Substitutions in a nanobody against a hydrogenase accessory protein

The target is a hydrogenase accessory protein from Hyphomicrobiales.

Target sequence: MPPVAAPDLHPLVRRLSEAGAWPSVETLEDAATLDARDHFLFLPSHGKAHLESPDIAVVLPELVKALGGSEAIGIAIAGPKAEAALRETMSLALPAIVVLRAGQPVGAIARMRDWDEYLDKLRALLAAPSAATH

Starting nanobody, numbered sequentially: QVQLVESGGGMVQPGGSLRLSCAASGFNFGNSYMSWVRRAPGKGPEWVSSILASVGITLYADSVKGRFTISRDNAKNTLYLQMNSLKPEDTALYYCAKSLSLFSPRADDWGQGTQVTVSS

A model of the two together, with the target as the first chain:
Amino acid sequence: MPPVAAPDLHPLVRRLSEAGAWPSVETLEDAATLDARDHFLFLPSHGKAHLESPDIAVVLPELVKALGGSEAIGIAIAGPKAEAALRETMSLALPAIVVLRAGQPVGAIARMRDWDEYLDKLRALLAAPSAATH
Amino acid sequence: QVQLVESGGGMVQPGGSLRLSCAASGFNFGNSYMSWVRRAPGKGPEWVSSILASVGITLYADSVKGRFTISRDNAKNTLYLQMNSLKPEDTALYYCAKSLSLFSPRADDWGQGTQVTVSS
């Protein structure tokens, strides 16, 4: 009898991402296909059932509402390959939120945080100038 | 220093109601995530309900949905749990908790708890 496939994501994270229709970023190149908004890219800690992942998934849409609304800020979820690449290149503890602008990381906040800390740090990242100039 | 003091417990018959309160001090209550956790006799702790920093989002364990309502009054630094349609299986010591964990009984800080007993 084949085993039941273990979920790659916590069941609540999968449910919220599906209900929110969060685009999946499977590779770093996929980030360039997101629409023009800044995005909060959720790195949910694939393969490690981290207890903070469902907490962040619940708070994430509320952060978007508080920081400008879904017309200004998109949400996406990283697949395992994009997550591993970003964890390595940005030296992130997981789970984490990476702020994307025009497909490029502008910064990140790792782990579950108090509401004030999330708002302060994410607002600063949203206001930061992009390093890319053309 | 964080302090959490629960009150409002007591004995009620099945189908009754109680309102629990938790007086909070020593931290920024209005911007903190707060939870209720209960421990029934002979069992480990069970997450009951959480409220996010704003009053707009509340979360409930399946066993209490539709019967319990979490709320907060930021002006009074007080967390509430309105418990309706109480059942014998709701008998437990109820704790107010300050926690980043919204779906589990883990918490950074706890009160001493208030006893709720539901029996005829």
């Amino acid at each position: 009898m084949p085993p039941v496939a273990a979920p790659d994501l916590h069941p609540l994270v999968r449910r919220l991402s599906e209900a929110g229709a969060w685009p999946s970023v499977e590779t770093l190149e996929d980030a360039a296909t997101l629409d023009a908004r800044d995005h909060f890219l959720f790195l949910p800690s694939h393969g490690k059932a981290h207890l903070e992942s469902p907490d962040i998934a619940v708070v994430l849409p509320e952060l978007v509402k508080a920081l400008g609304g879904s017309e200004a800020i998109g949400i996406a979820i990283a697949g395992p390959k994009a997550e591993a690449a970003l964890r390595e290149t940005m030296s992130l503890a997981l789970p984490a939120i990476v702020v994307l602008r025009a497909g490029q990381p502008v910064g990140a906040i790792a782990r579950m945080r108090d509401w004030d800390e999330y708002l302060d740090k994410l607002r600063a990242l949203l206001a930061a100038p992009s390093a890319a100039t053309h | 220093q964080v302090q959490l003091v629960e009150s409002g417990g007591g004995m009620v018959q099945p189908g009754g109601s109680l309102r629990l309160s938790c007086a909070a001090s020593g931290f920024n209550f209005g911007n903190s995530y707060m939870s209720w956790v209960r421990r029934a006799p002979g069992k480990g702790p069970e997450w009951v309900s959480s409220i996010l920093a704003s009053v707009g989002i509340t979360l409930y364990a399946d066993s209490v949905k539709g019967r319990f309502t979490i709320s907060r009054d930021n002006a009074k630094n007080t967390l509430y749990l309105q418990m309706n349609s109480l059942k014998p299986e709701d008998t437990a010591l109820y704790y107010c908790a300050k926690s980043l964990s919204l779906f589990s009984p883990r918490a950074d800080d706890w009160g001493q708890g208030t006893q709720v007993t539901v029996s005829s």

Every structure and effect on binding described here comes from calculation rather than experiment.

Variant 1. In the starting nanobody, Leu52 in CDR2 touches target Glu62, while Leu102 in CDR3 touches target Met112 and Asp55, hydrogen-bonding to the latter through its backbone. What does p.Leu52Met/p.Leu102Ser do?

Result: Predicted affinity falls sharply, and the starting design remains the running best. No reliable binding pose emerges. Serine may be too small and polar to cover Met112, but either substitution could be responsible.

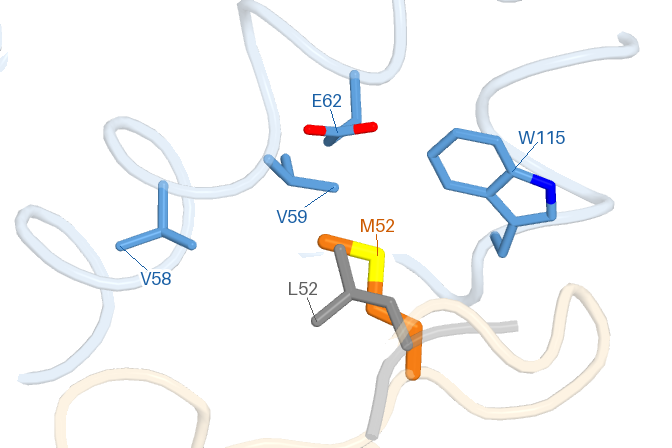
The p.Leu52Met site, old side chain gray and new orange, with target Val58, Val59, Glu62 and Trp115 in blue. Only one of the repeated predictions is pictured each time, with dashes for its possible hydrogen bonds; the description keeps to bonds found in a majority of the models.

Variant 2. In CDR3, Leu100 lies against target Met112, Arg113 and Asp114, and Phe103 against target Leu12, Pro54 and Val58. How does p.Leu100Ala/p.Phe103Tyr fare?

Result: It ranks far lower. Tyr103 keeps its partners and adds a backbone hydrogen bond to target Asp55, but Ala100 makes no lasting contact. Lost packing, or a hydroxyl in a nonpolar patch, may outweigh the gain.

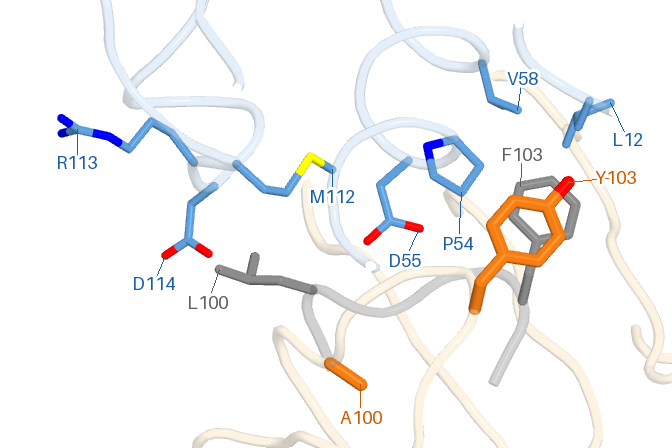
The p.Leu100Ala/p.Phe103Tyr sites with target Leu12, Pro54, Asp55, Val58 and Met112 to Asp114.

Variant 3. Binder Leu52 meets target Glu62, and Leu100 meets target Met112 to Asp114. What if both become aromatic, in p.Leu52Phe/p.Leu100Phe?

Result: The pair is disfavored by the calculation. Phe52 adds target Val58, Val59 and Trp115, while Phe100 loses Met112. Wider contact evidently need not mean a better fit.

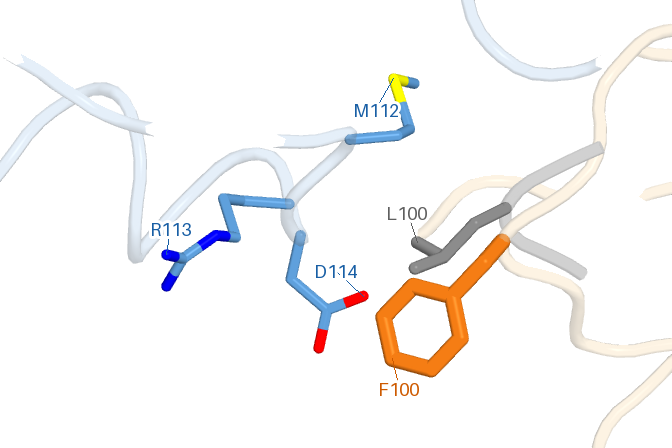
The p.Leu100Phe site with target Met112, Arg113 and Asp114.

Variant 4. Ala53 in CDR2 rests on target Trp115. What follows from p.Ala53Pro?

Result: The variant is predicted to bind much more tightly and becomes the running best. Pro53 stays on Trp115, while binder Leu52 gains target Val59 and binder Leu102 gains target Val58. Proline's ring may suit the flat indole and stiffen the loop in a useful shape.

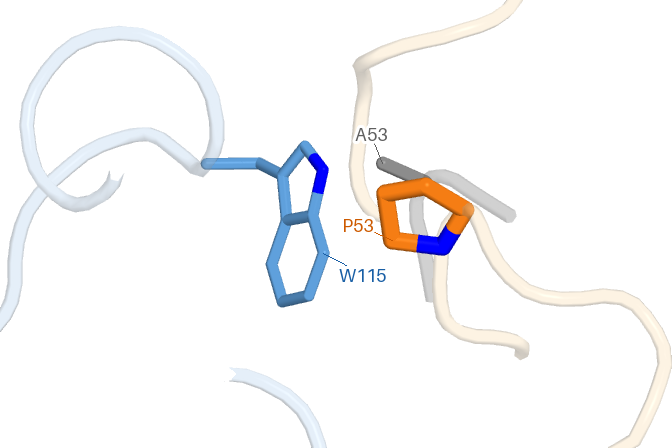
The p.Ala53Pro site with target Trp115.

Variant 5. Tyr33 in CDR1 contacts target Val59, Met112, Asp114 and Trp115, and hydrogen-bonds to the target backbone at Arg113 and Trp115. Binder Leu102 touches target Asp55, Val58 and Met112. How does p.Tyr33His/p.Leu102Phe compare?

Result: It ranks far below the running best, with no dependable pose. Histidine may fall short of tyrosine's partners, or phenylalanine may crowd its site.

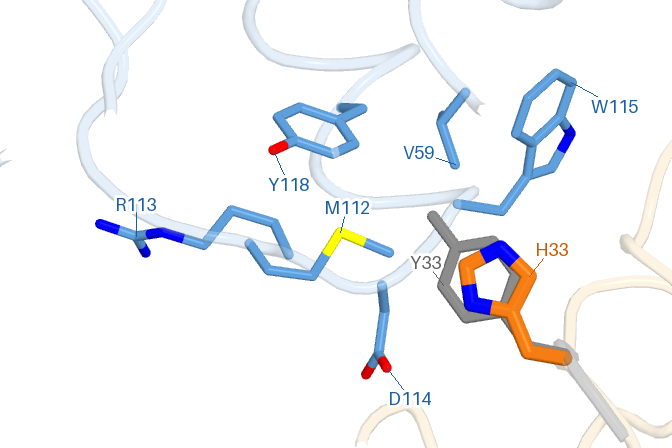
Overlay of p.Tyr33His on the earlier pose, with target Val59, Met112 to Trp115 and Tyr118.

Variant 6. Binder Tyr33 bridges target Val59 and Met112 to Trp115, and Leu59 in CDR2 touches target Val58. What does p.Tyr33Met/p.Leu59Val do?

Result: The pair is predicted to be very harmful, and the nanobody's placement is uncertain. Losing tyrosine's ring and hydroxyl is a plausible cause, though the shorter valine may contribute.

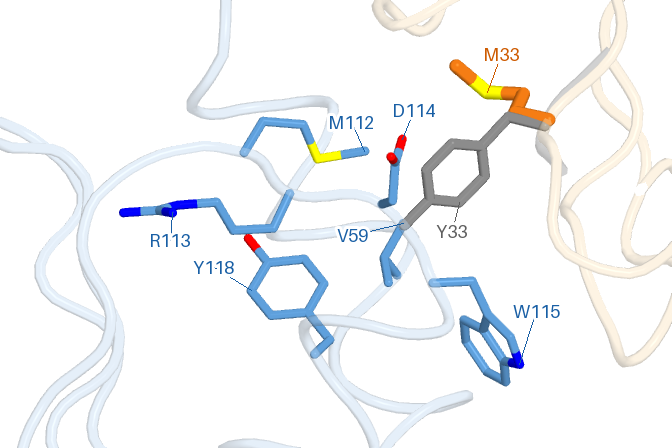
Overlay of p.Tyr33Met on the earlier pose, with target Val59, Met112 to Trp115 and Tyr118.

Variant 7. Binder Leu52 now touches target Val58, Val59 and Glu62, while Leu102 covers target Asp55, Val58 and Met112. How does p.Leu52Tyr/p.Leu102Val fare?

Result: Much weaker binding is predicted, without a trustworthy pose. Tyrosine could be too bulky, or valine too short to replace leucine.

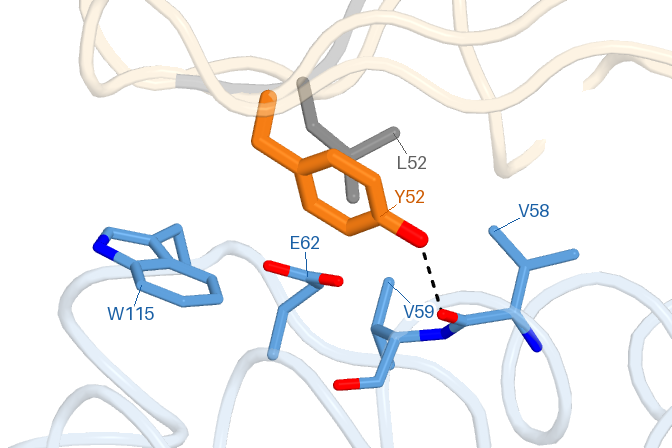
The p.Leu52Tyr site with target Val58, Val59, Glu62 and Trp115.

Variant 8. Ser101 in CDR3 only grazes target Asp55, to which neighboring Leu102 hydrogen-bonds. What happens with p.Ser101Gly/p.Leu102Tyr?

Result: The calculation strongly disfavors it and settles on no clear pose. Glycine may loosen the loop, and tyrosine may not fit leucine's space.

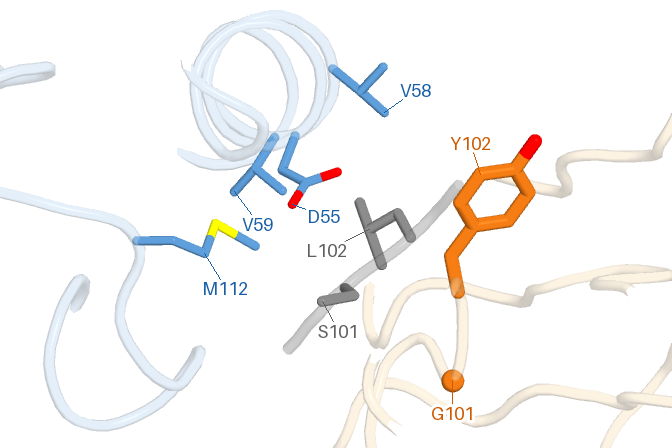
Overlay of p.Ser101Gly/p.Leu102Tyr on the earlier pose, with target Asp55, Val58, Val59 and Met112.

Variant 9. Binder Leu102 sits against target Asp55, Val58 and Met112. What does p.Leu102His do alone?

Result: Predicted affinity falls steeply. His102 merely brushes Asp55, losing the backbone hydrogen bond and both nonpolar partners. Binder Tyr33 also loses its bond to target Trp115. This isolated substitution suggests that leucine's hydrophobic packing seats CDR3 and helps align the wider interface.

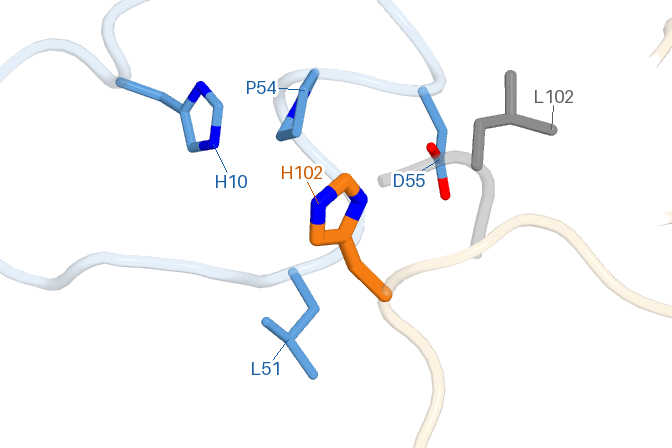
The p.Leu102His site, old binder laid onto the new pose, with target His10, Leu51, Pro54 and Asp55.

Variant 10. Asn31 in CDR1 touches target Trp115 and hydrogen-bonds to target Asp116, while binder Leu102 bonds to target Asp55. How does p.Asn31Arg/p.Leu102Arg fare near these acids?

Result: It ranks far lower and lacks a credible pose. Opposite charges probably cannot make up for leucine's packing or asparagine's hydrogen bond.

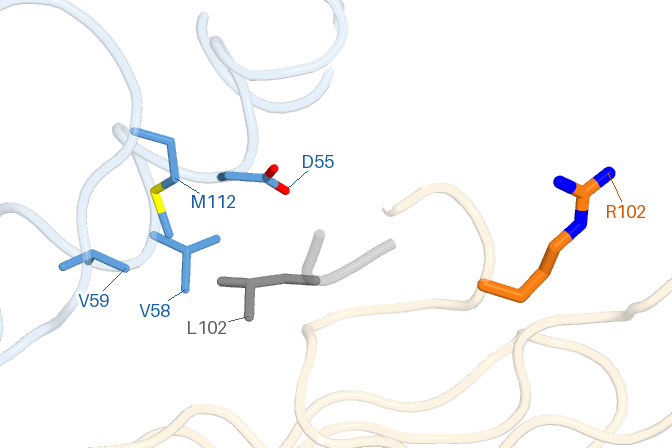
Overlay of p.Leu102Arg on the earlier pose, with target Asp55, Val58, Val59 and Met112.

Variant 11. Binder Ser101 skims target Asp55, and Phe103 contacts target Leu12, Pro54, Asp55 and Val58. What follows from p.Ser101Asp/p.Phe103Gln?

Result: The variant is predicted to bind much more weakly, its pose unresolved. Aspartate may repel Asp55, and glutamine may cover the nonpolar patch poorly.

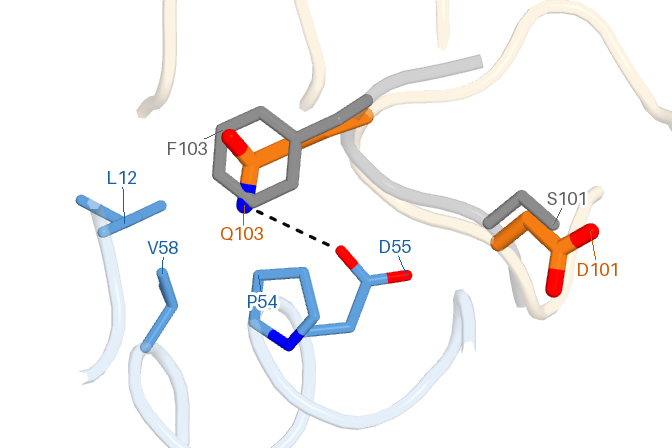
The p.Ser101Asp/p.Phe103Gln sites with target Leu12, Pro54, Asp55 and Val58.

Variant 12. Binder Ser101 and Leu102 both border target Asp55, the leucine also reaching target Val58 and Met112. What about p.Ser101His/p.Leu102Arg?

Result: It is heavily disfavored by the calculation, with no reliable contacts to inspect. The outcome again fits a preference for leucine at 102, although histidine may share the blame.

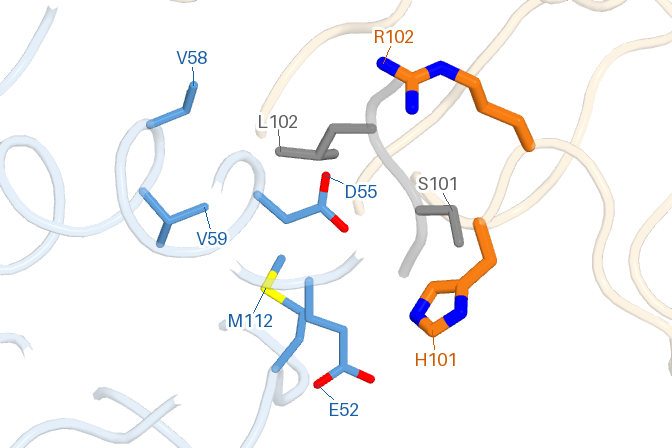
Overlay of p.Ser101His/p.Leu102Arg on the earlier pose, with target Glu52, Asp55, Val58, Val59 and Met112.

Variant 13. Ile57 in CDR2 touches target Glu62, and binder Leu100 touches target Asp114. How does p.Ile57His/p.Leu100Gln compare?

Result: Predicted affinity falls a long way. Gln100 has no stable partner, and His57 meets target Met112 instead of Glu62, suggesting that the nanobody has shifted.

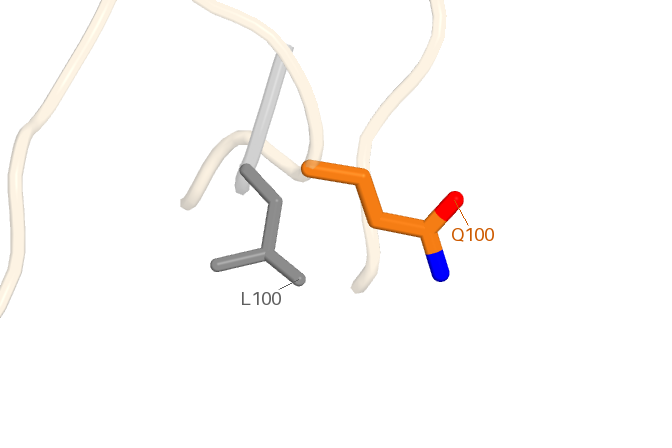
The p.Leu100Gln site, old binder laid onto the new pose, with no target residue close enough to draw.

Variant 14. Neither Val55 in CDR2 nor Ser104 in CDR3 consistently touches the target. What does p.Val55Gly/p.Ser104Thr do?

Result: It ranks higher and becomes the running best. Neither new residue makes lasting contact, and binder Tyr33 loses its hydrogen bond to target Trp115, so contacts do not explain the gain. Altered loop shape is one possibility.

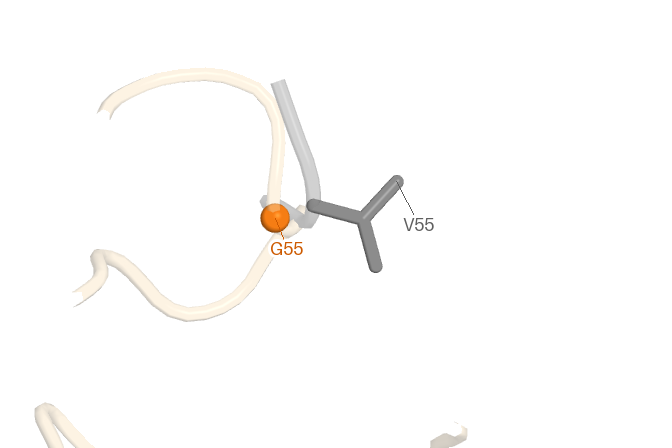
The p.Val55Gly site, with no target residue close enough to draw.

Variant 15. In CDR2, Gly56 has no regular target partner, while Ile57 leans on target Glu62. How does p.Gly56Asp/p.Ile57Val fare?

Result: The pair is predicted to be helpful and joins the running best. Val57 keeps Glu62, Asp56 finds no steady partner, and a contact between binder Leu100 and target Arg113 disappears. These contacts leave the improvement unexplained, and neither substitution can be credited alone.

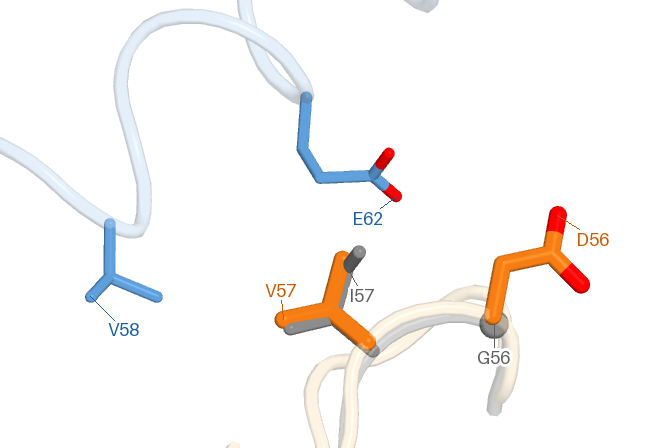
The p.Gly56Asp/p.Ile57Val sites with target Val58 and Glu62.

The best design overall carries p.Ala53Pro/p.Val55Gly/p.Gly56Asp/p.Ile57Val/p.Ser104Thr. It ranks far above the start and has a confidently modelled interface.

Final sequence: QVQLVESGGGMVQPGGSLRLSCAASGFNFGNSYMSWVRRAPGKGPEWVSSILPSGDVTLYADSVKGRFTISRDNAKNTLYLQMNSLKPEDTALYYCAKSLSLFTPRADDWGQGTQVTVSS

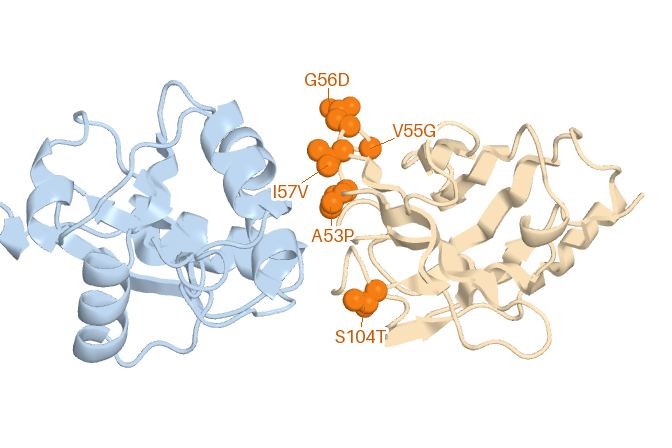
The final complex, target pale blue and nanobody pale orange, with substituted side chains as orange spheres.

The predictions favor a largely hydrophobic interface edged with hydrogen bonds. The clearest preferences are binder Pro53 on target Trp115, and binder Leu102 on target Val58 and Met112, with its backbone bonded to target Asp55. Paired substitutions less directly support keeping the binder's Tyr33 for packing and a bond to the target Arg113 backbone, Phe103 for the patch around target Pro54, and leucines at 52, 59 and 100. Binder Asn31 and Ser54 supply hydrogen bonds to target Asp116 and Glu62, respectively.

The calculations argue against putting polar, charged or aromatic residues in place of Leu102, and against adding bulk merely to gain contacts. They favor preserving this core while making modest changes around it, at binder positions 55 to 57 and 104.